Client: My target is a nuclear transport factor 2 family protein from Chryseolinea. The site is a stretch of sheet and nearby loops where aromatic and aliphatic side chains lie among charged ones. How does a 64-residue minibinder cover the greasy parts while accommodating the charges?

Target: MAMIIIVMSVTSCDKPTAAPQKDETVNAAEVGERNKAIVNQYIQASLVGDVATMEMFMAPNFKDHGPVKGDTTRRAAYLERTRKNWENVYGSMKYDRITALSHTEAEGPLKGDWVLEWGSLGVTYKNGRPPVSIKIHVVYKVIDGKITYASSYYNEADALKQQGYTFVPVEDKVKERVIN

Starting binder: ERKVYTFIIEDIEDDDDEIMALVNFVARFYRDAYGDGYDIDYDVEKYYVDGKVVVKLIVYIEKK

The predicted pose of the binder on its target:
Amino acid sequence: MAMIIIVMSVTSCDKPTAAPQKDETVNAAEVGERNKAIVNQYIQASLVGDVATMEMFMAPNFKDHGPVKGDTTRRAAYLERTRKNWENVYGSMKYDRITALSHTEAEGPLKGDWVLEWGSLGVTYKNGRPPVSIKIHVVYKVIDGKITYASSYYNEADALKQQGYTFVPVEDKVKERVIN
Amino acid sequence: ERKVYTFIIEDIEDDDDEIMALVNFVARFYRDAYGDGYDIDYDVEKYYVDGKVVVKLIVYIEKK
């Protein structure tokens, strides 16, 4: 859209003053595009296990929320788990982005600057486990150029089915039959 | 107080299932943040610019 064109293509360097584009609308568009670029660099680092680069984009108070309710992890533990998983578990990752949206709210429970990522994630594994390809949604909160919160959503059952699990429902109680 | 947010979504495949999955993702983002004390509704419009699909998603948030 025209807003992206105005913001992105003319400035490749730090510009202390951009006189004709210095208003609140232009600043919001620049922040949104910058935040999407920050999140993209974080994602690209995560896809190859570059925890050092990931760390550069993570705020000191970074928190990750996985797809399972209550599954939260703080910065240090998240980096260590990522490093160990790339050493022992993951073979490769590929993310095919469908869209990324920047979004800002001035007030309320979603106050702040967000990046919403939507795409497909493919994962291969070191130990011969079947590969997984899933749709994944991640929201990122960005403050002062650092990611402070990330929350991912994907279908866990779909991932498990692709890895060879099957699901057997708990046998339902036999409903009482009407006897004439 | 009623809040209205509009999203213009481009570079998405012209596939109604994919479009509605993205719509549901955005609705869930609001539902998770606002909780049961709010009504969250939305409208979805699909239109075309230069042969490419564009989705307009309007989210309505109102305290119960």

Consultant: It sets its first helix and first strand against that surface. Both the structures and the effects on binding are computed, with no experimental test behind them.

Client: On that strand, binder Y5 touches target H103 and E105 and hydrogen-bonds to the latter. Would Y5R count as an affinity-maturing mutation?

Consultant: Yes, predicted affinity rises greatly, so Y5R is kept. Arginine gives up the H103 contact but forms a salt bridge with E105. A positive charge probably suits this acidic spot better than a neutral ring does.

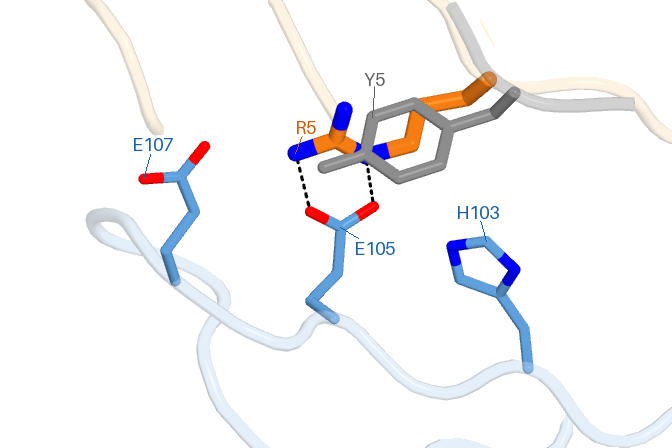
Y5R near target H103, E105 and E107, with the old side chain in gray, the new one in orange and target residues in blue. Dashes in these pictures mark polar contacts in a single prediction; some don't hold up in repeat predictions, and the text doesn't count them.

Client: In the helix, binder A33 rests against target loop residues P109 and L110. How does A33I stack up against the best design so far?

Consultant: Far behind it in predicted binding. The variant has no reliable modeled placement, so there are no contacts to interpret. A bulky, branched side chain may simply not fit beside the loop.

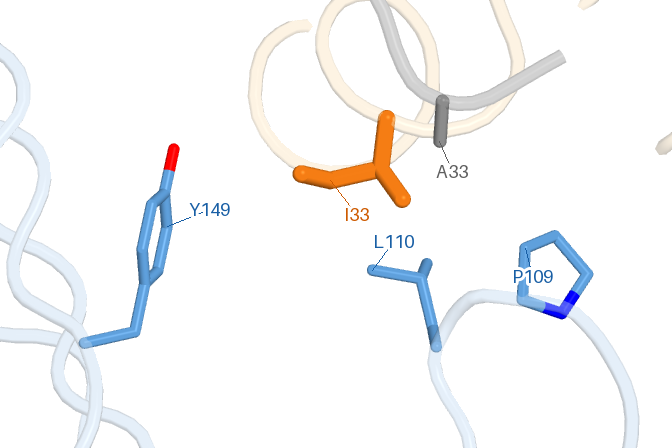
A33I with target P109, L110 and Y149.

Client: Valine is a smaller step up from that alanine beside P109 and L110. What's the binding outcome of A33V?

Consultant: A large predicted reduction. Valine still touches both loop residues, but binder F25 loses contact with target L116. Extra bulk may nudge the helix, and valine also favors helices less than alanine does. A33 stays.

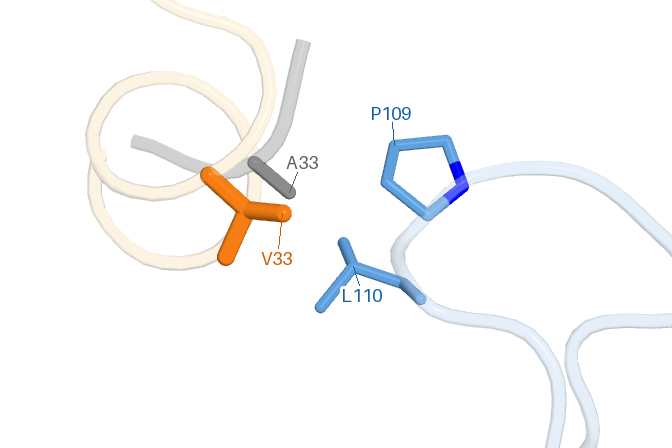
A33V beside target P109 and L110.

Client: Binder L22, also in the helix, lies against target W118. Does the L22V variant bind more tightly than the best design so far?

Consultant: Yes, it is predicted to bind more tightly, and L22V joins Y5R. Valine touches the same tryptophan, so the contacts don't explain the gain. Perhaps the shorter side chain fits more comfortably against the ring.

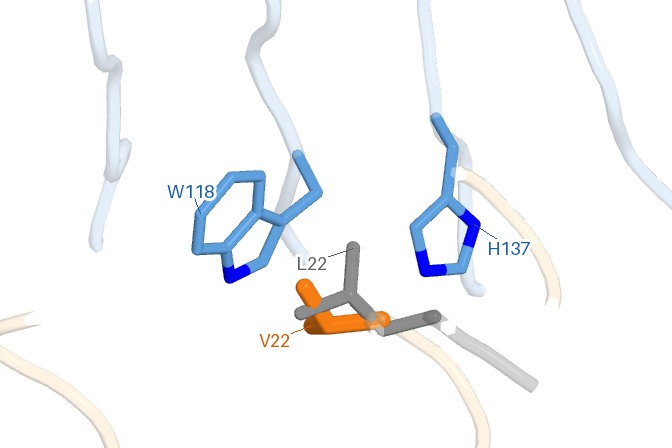
L22V with target W118 and H137.

Client: Binder Y34 reaches from the helix to target P109. What consequence does Y34M have for binding?

Consultant: Modeled binding becomes much weaker, so tyrosine stays. Methionine still reaches P109, but neighboring binder A33 no longer does. Aromatic rings often stack well on proline, and a flexible chain may support this end of the helix less well.

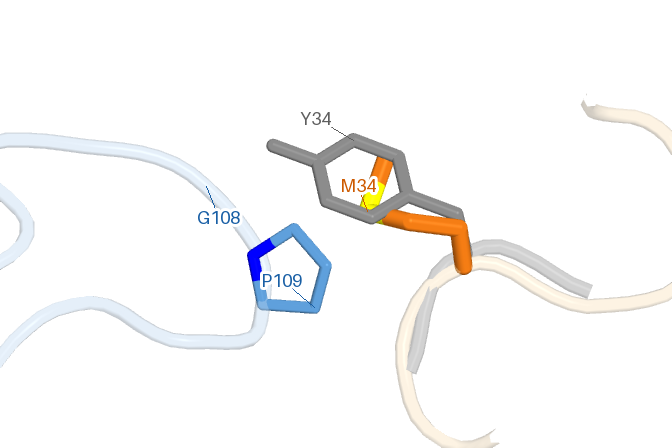
Y34M next to target G108 and P109.

Client: Binder helix residue R28 leans on target Y153. If I introduce R28M, does binding go down?

Consultant: No, it is expected to hold steady. Methionine also lies against Y153, suggesting that the contact depends more on the side chain's nonpolar stretch than on its charge. With nothing gained, R28 remains.

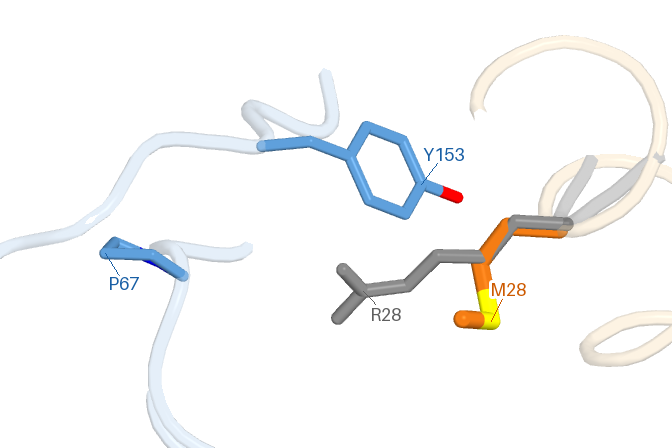
R28M with target P67 and Y153.

Client: E13, in a binder loop, lies along target R97 and forms a salt bridge with it. Would E13D mature affinity?

Consultant: No, computed affinity stays about flat, and E13 is retained. The shorter aspartate loses the packing but preserves the salt bridge, so the extra reach appears to matter little.

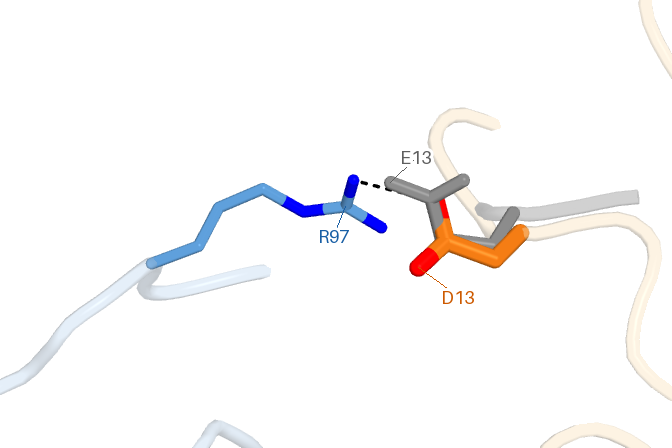
E13D beside target R97.

Client: From mid-helix, binder F25 touches target L116, W118, H137, V138, V139 and Y153. Where does F25I stand against the best design so far?

Consultant: Far behind on predicted binding. Of those partners, isoleucine keeps only H137. Binder I9 also loses target W118, and the backbone hydrogen bond to target T99 passes from binder D11 to E10. The phenyl ring probably fills a broad hollow that isoleucine cannot, and it stays.

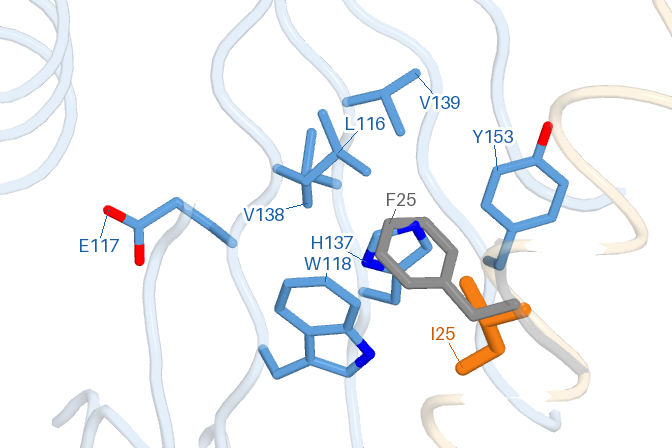
F25I among target L116, E117, W118, H137, V138, V139 and Y153.

Client: Binder Y30, on the helix, hydrogen-bonds to target H103 and E105 and sits against E105 and L110. What comes of Y30K?

Consultant: A large reduction in modeled binding, so it is dropped. Yet lysine keeps the H103 hydrogen bond and the L110 contact, and makes a salt bridge with E105. Those contacts don't account for the loss. Partly burying a charge may be costly, and a thin chain may replace a flat ring poorly.

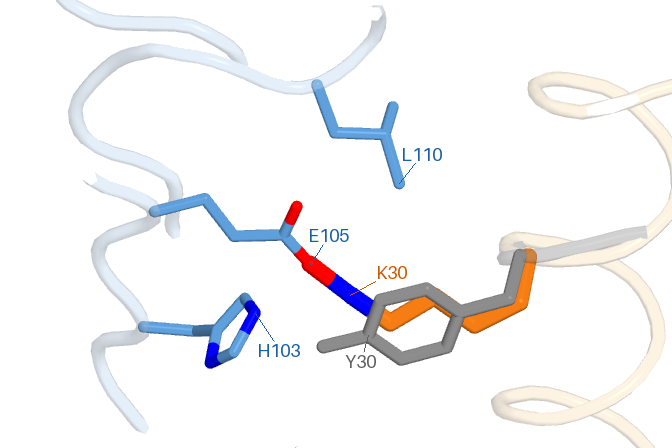
Y30K with target H103, E105 and L110.

Client: Binder A21, earlier in the helix, only grazes target H137. Does the A21T variant bind more tightly?

Consultant: No, predicted binding is far weaker, and alanine stays. Threonine just brushes target W118, while contacts shift elsewhere: binder I9 moves from target W118 to L101, binder F7 loses L101, and binder D11 loses its backbone bond to target T99. A branched, polar residue here may change how the binder seats itself.

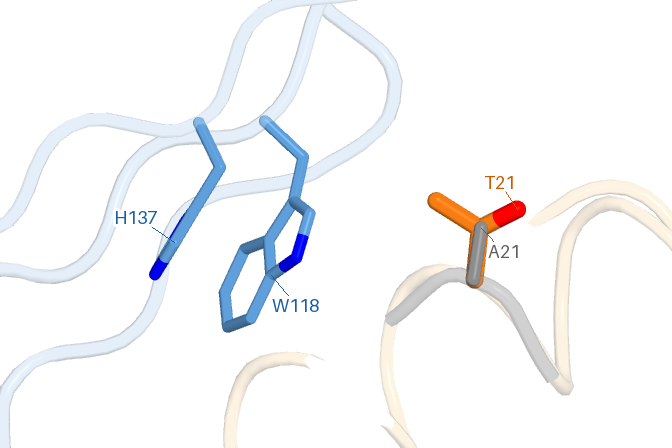
A21T near target W118 and H137.

Client: Back to binder A33, against target P109 and L110. What does A33K do to binding?

Consultant: It becomes much weaker in the prediction. Lysine holds on to L110 but loses P109. It is unbranched and comfortable in helices, yet fares poorly like isoleucine and valine, so size is the likeliest shared problem. Alanine remains.

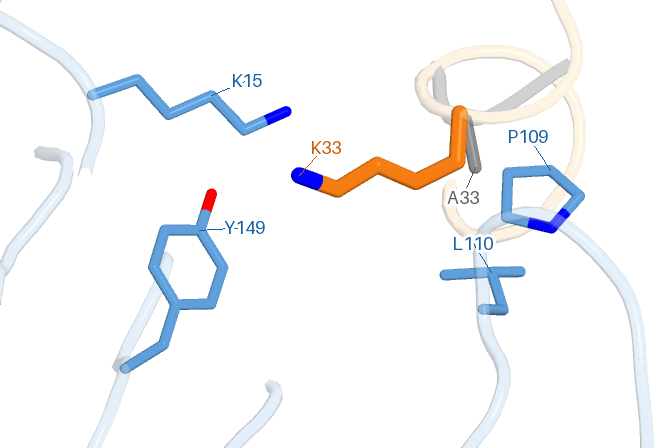
A33K with target K15, P109, L110 and Y149.

Client: Binder Y30 still has its hydrogen bonds to target H103 and E105 and its packing with E105 and L110. If I introduce Y30I, does binding go down?

Consultant: Yes, it is predicted to drop, so tyrosine stays. Isoleucine makes neither hydrogen bond and scarcely reaches L110, and the salt bridge from binder K3 to target E107 disappears. As with lysine, the missing ring may be the trouble, though this variant also removes the hydroxyl.

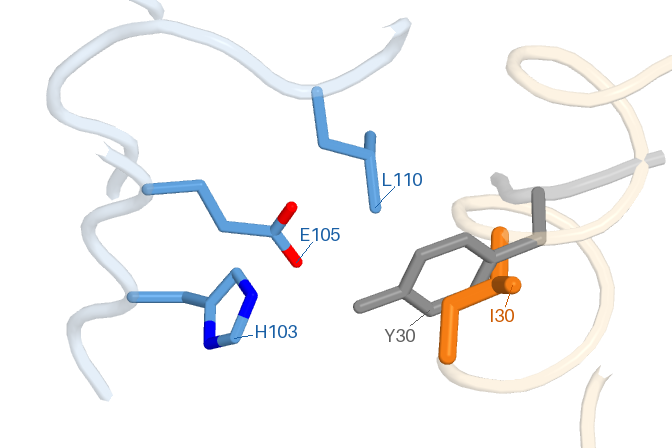
Y30I beside target H103, E105 and L110.

Client: Binder loop residue D11 makes a backbone hydrogen bond to target T99. Would D11F be affinity-maturing?

Consultant: No, it sharply erodes predicted affinity and is set aside. No dependable bound arrangement emerges, so any reason is tentative. Aspartate may help shape the loop that presents the backbone to the target.

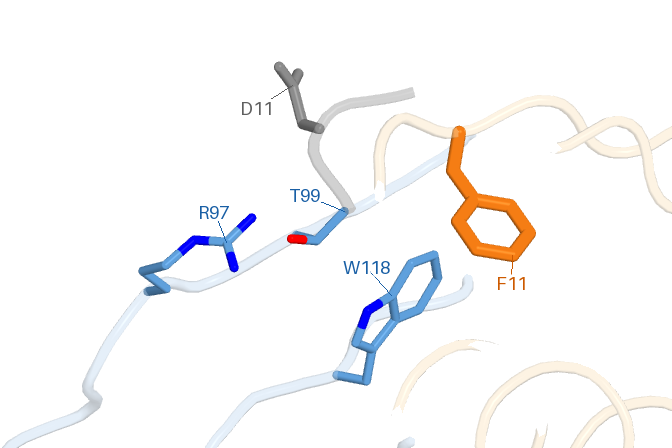
D11F, laid onto the earlier design's pose, with target R97, T99 and W118.

Client: Binder F29 extends from the helix to target L110, W114, L116 and V139. How does F29W compare with the best design so far?

Consultant: It comes out ahead on predicted binding and is carried forward. Tryptophan keeps those partners and adds target H103. The larger ring probably covers this patch more fully, even though binder F7 loses target L101 and binder F25 loses target W118.

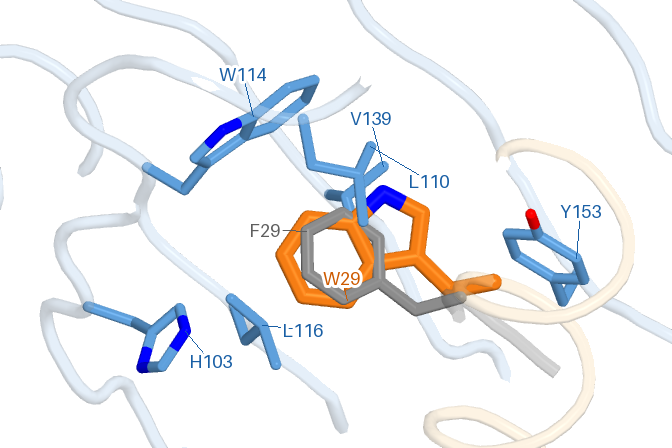
F29W among target H103, L110, W114, L116, V139 and Y153.

Client: With W29 next door, binder Y30 still hydrogen-bonds to target H103 and E105 and touches E105 and L110. What's the binding outcome of Y30F?

Consultant: No meaningful shift is predicted, so Y30 is retained. Phenylalanine loses both hydrogen bonds but still lies against E105 and L110. Together with the lysine and isoleucine variants, this suggests that the ring matters more than the hydroxyl, at least alongside W29.

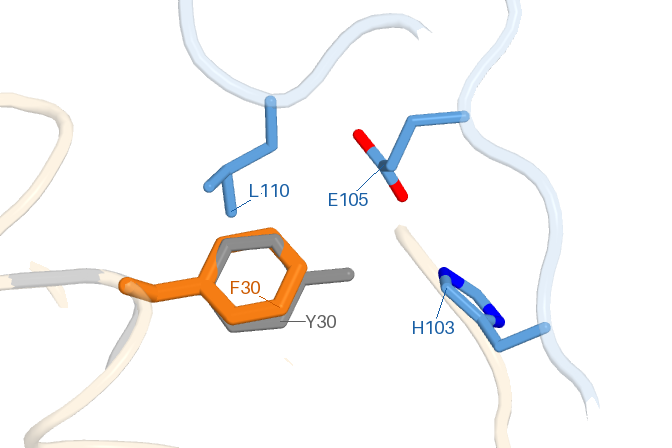
Y30F with target H103, E105 and L110.

Client: Which design is best overall?

Consultant: The one combining Y5R, L22V and F29W. Its predicted binding is far better than the starting binder's, and its interface is modeled with confidence.

Its sequence is: ERKVRTFIIEDIEDDDDEIMAVVNFVARWYRDAYGDGYDIDYDVEKYYVDGKVVVKLIVYIEKK

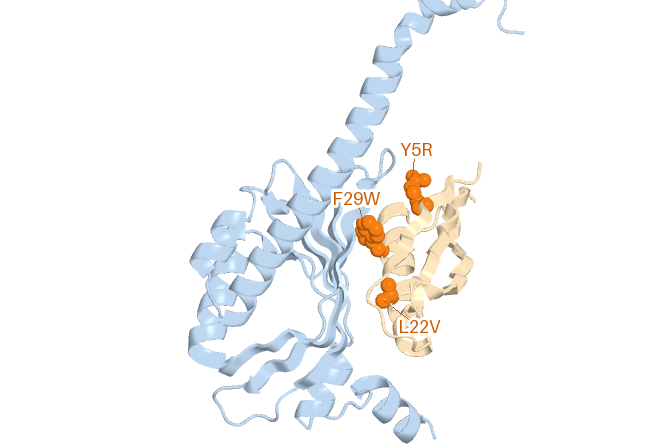
The whole final complex, with the target in pale blue, the binder in pale orange and the side chains changed by Y5R, L22V and F29W as orange spheres.

Client: So what does this target want from a binder?

Consultant: The predictions favor a helix that presents aromatic rings. Binder F25 and W29 cover the sheet around target L116 and V139, tyrosine or phenylalanine at binder position 30 meets target E105 and L110, and binder Y34 rests on target P109. Among those rings they favor compact residues: alanine at 21 and 33, and valine over leucine at 22. On the binder's strand they favor arginine at 5, which pairs with both target E105 and E107 in the final model.

Binder position 28 tolerates methionine and position 13 tolerates aspartate. The predictions argue against enlarging either alanine, putting phenylalanine in place of loop residue D11, or trading the rings at 25, 30 and 34 for nonaromatic chains, even when the trade brings a new salt bridge.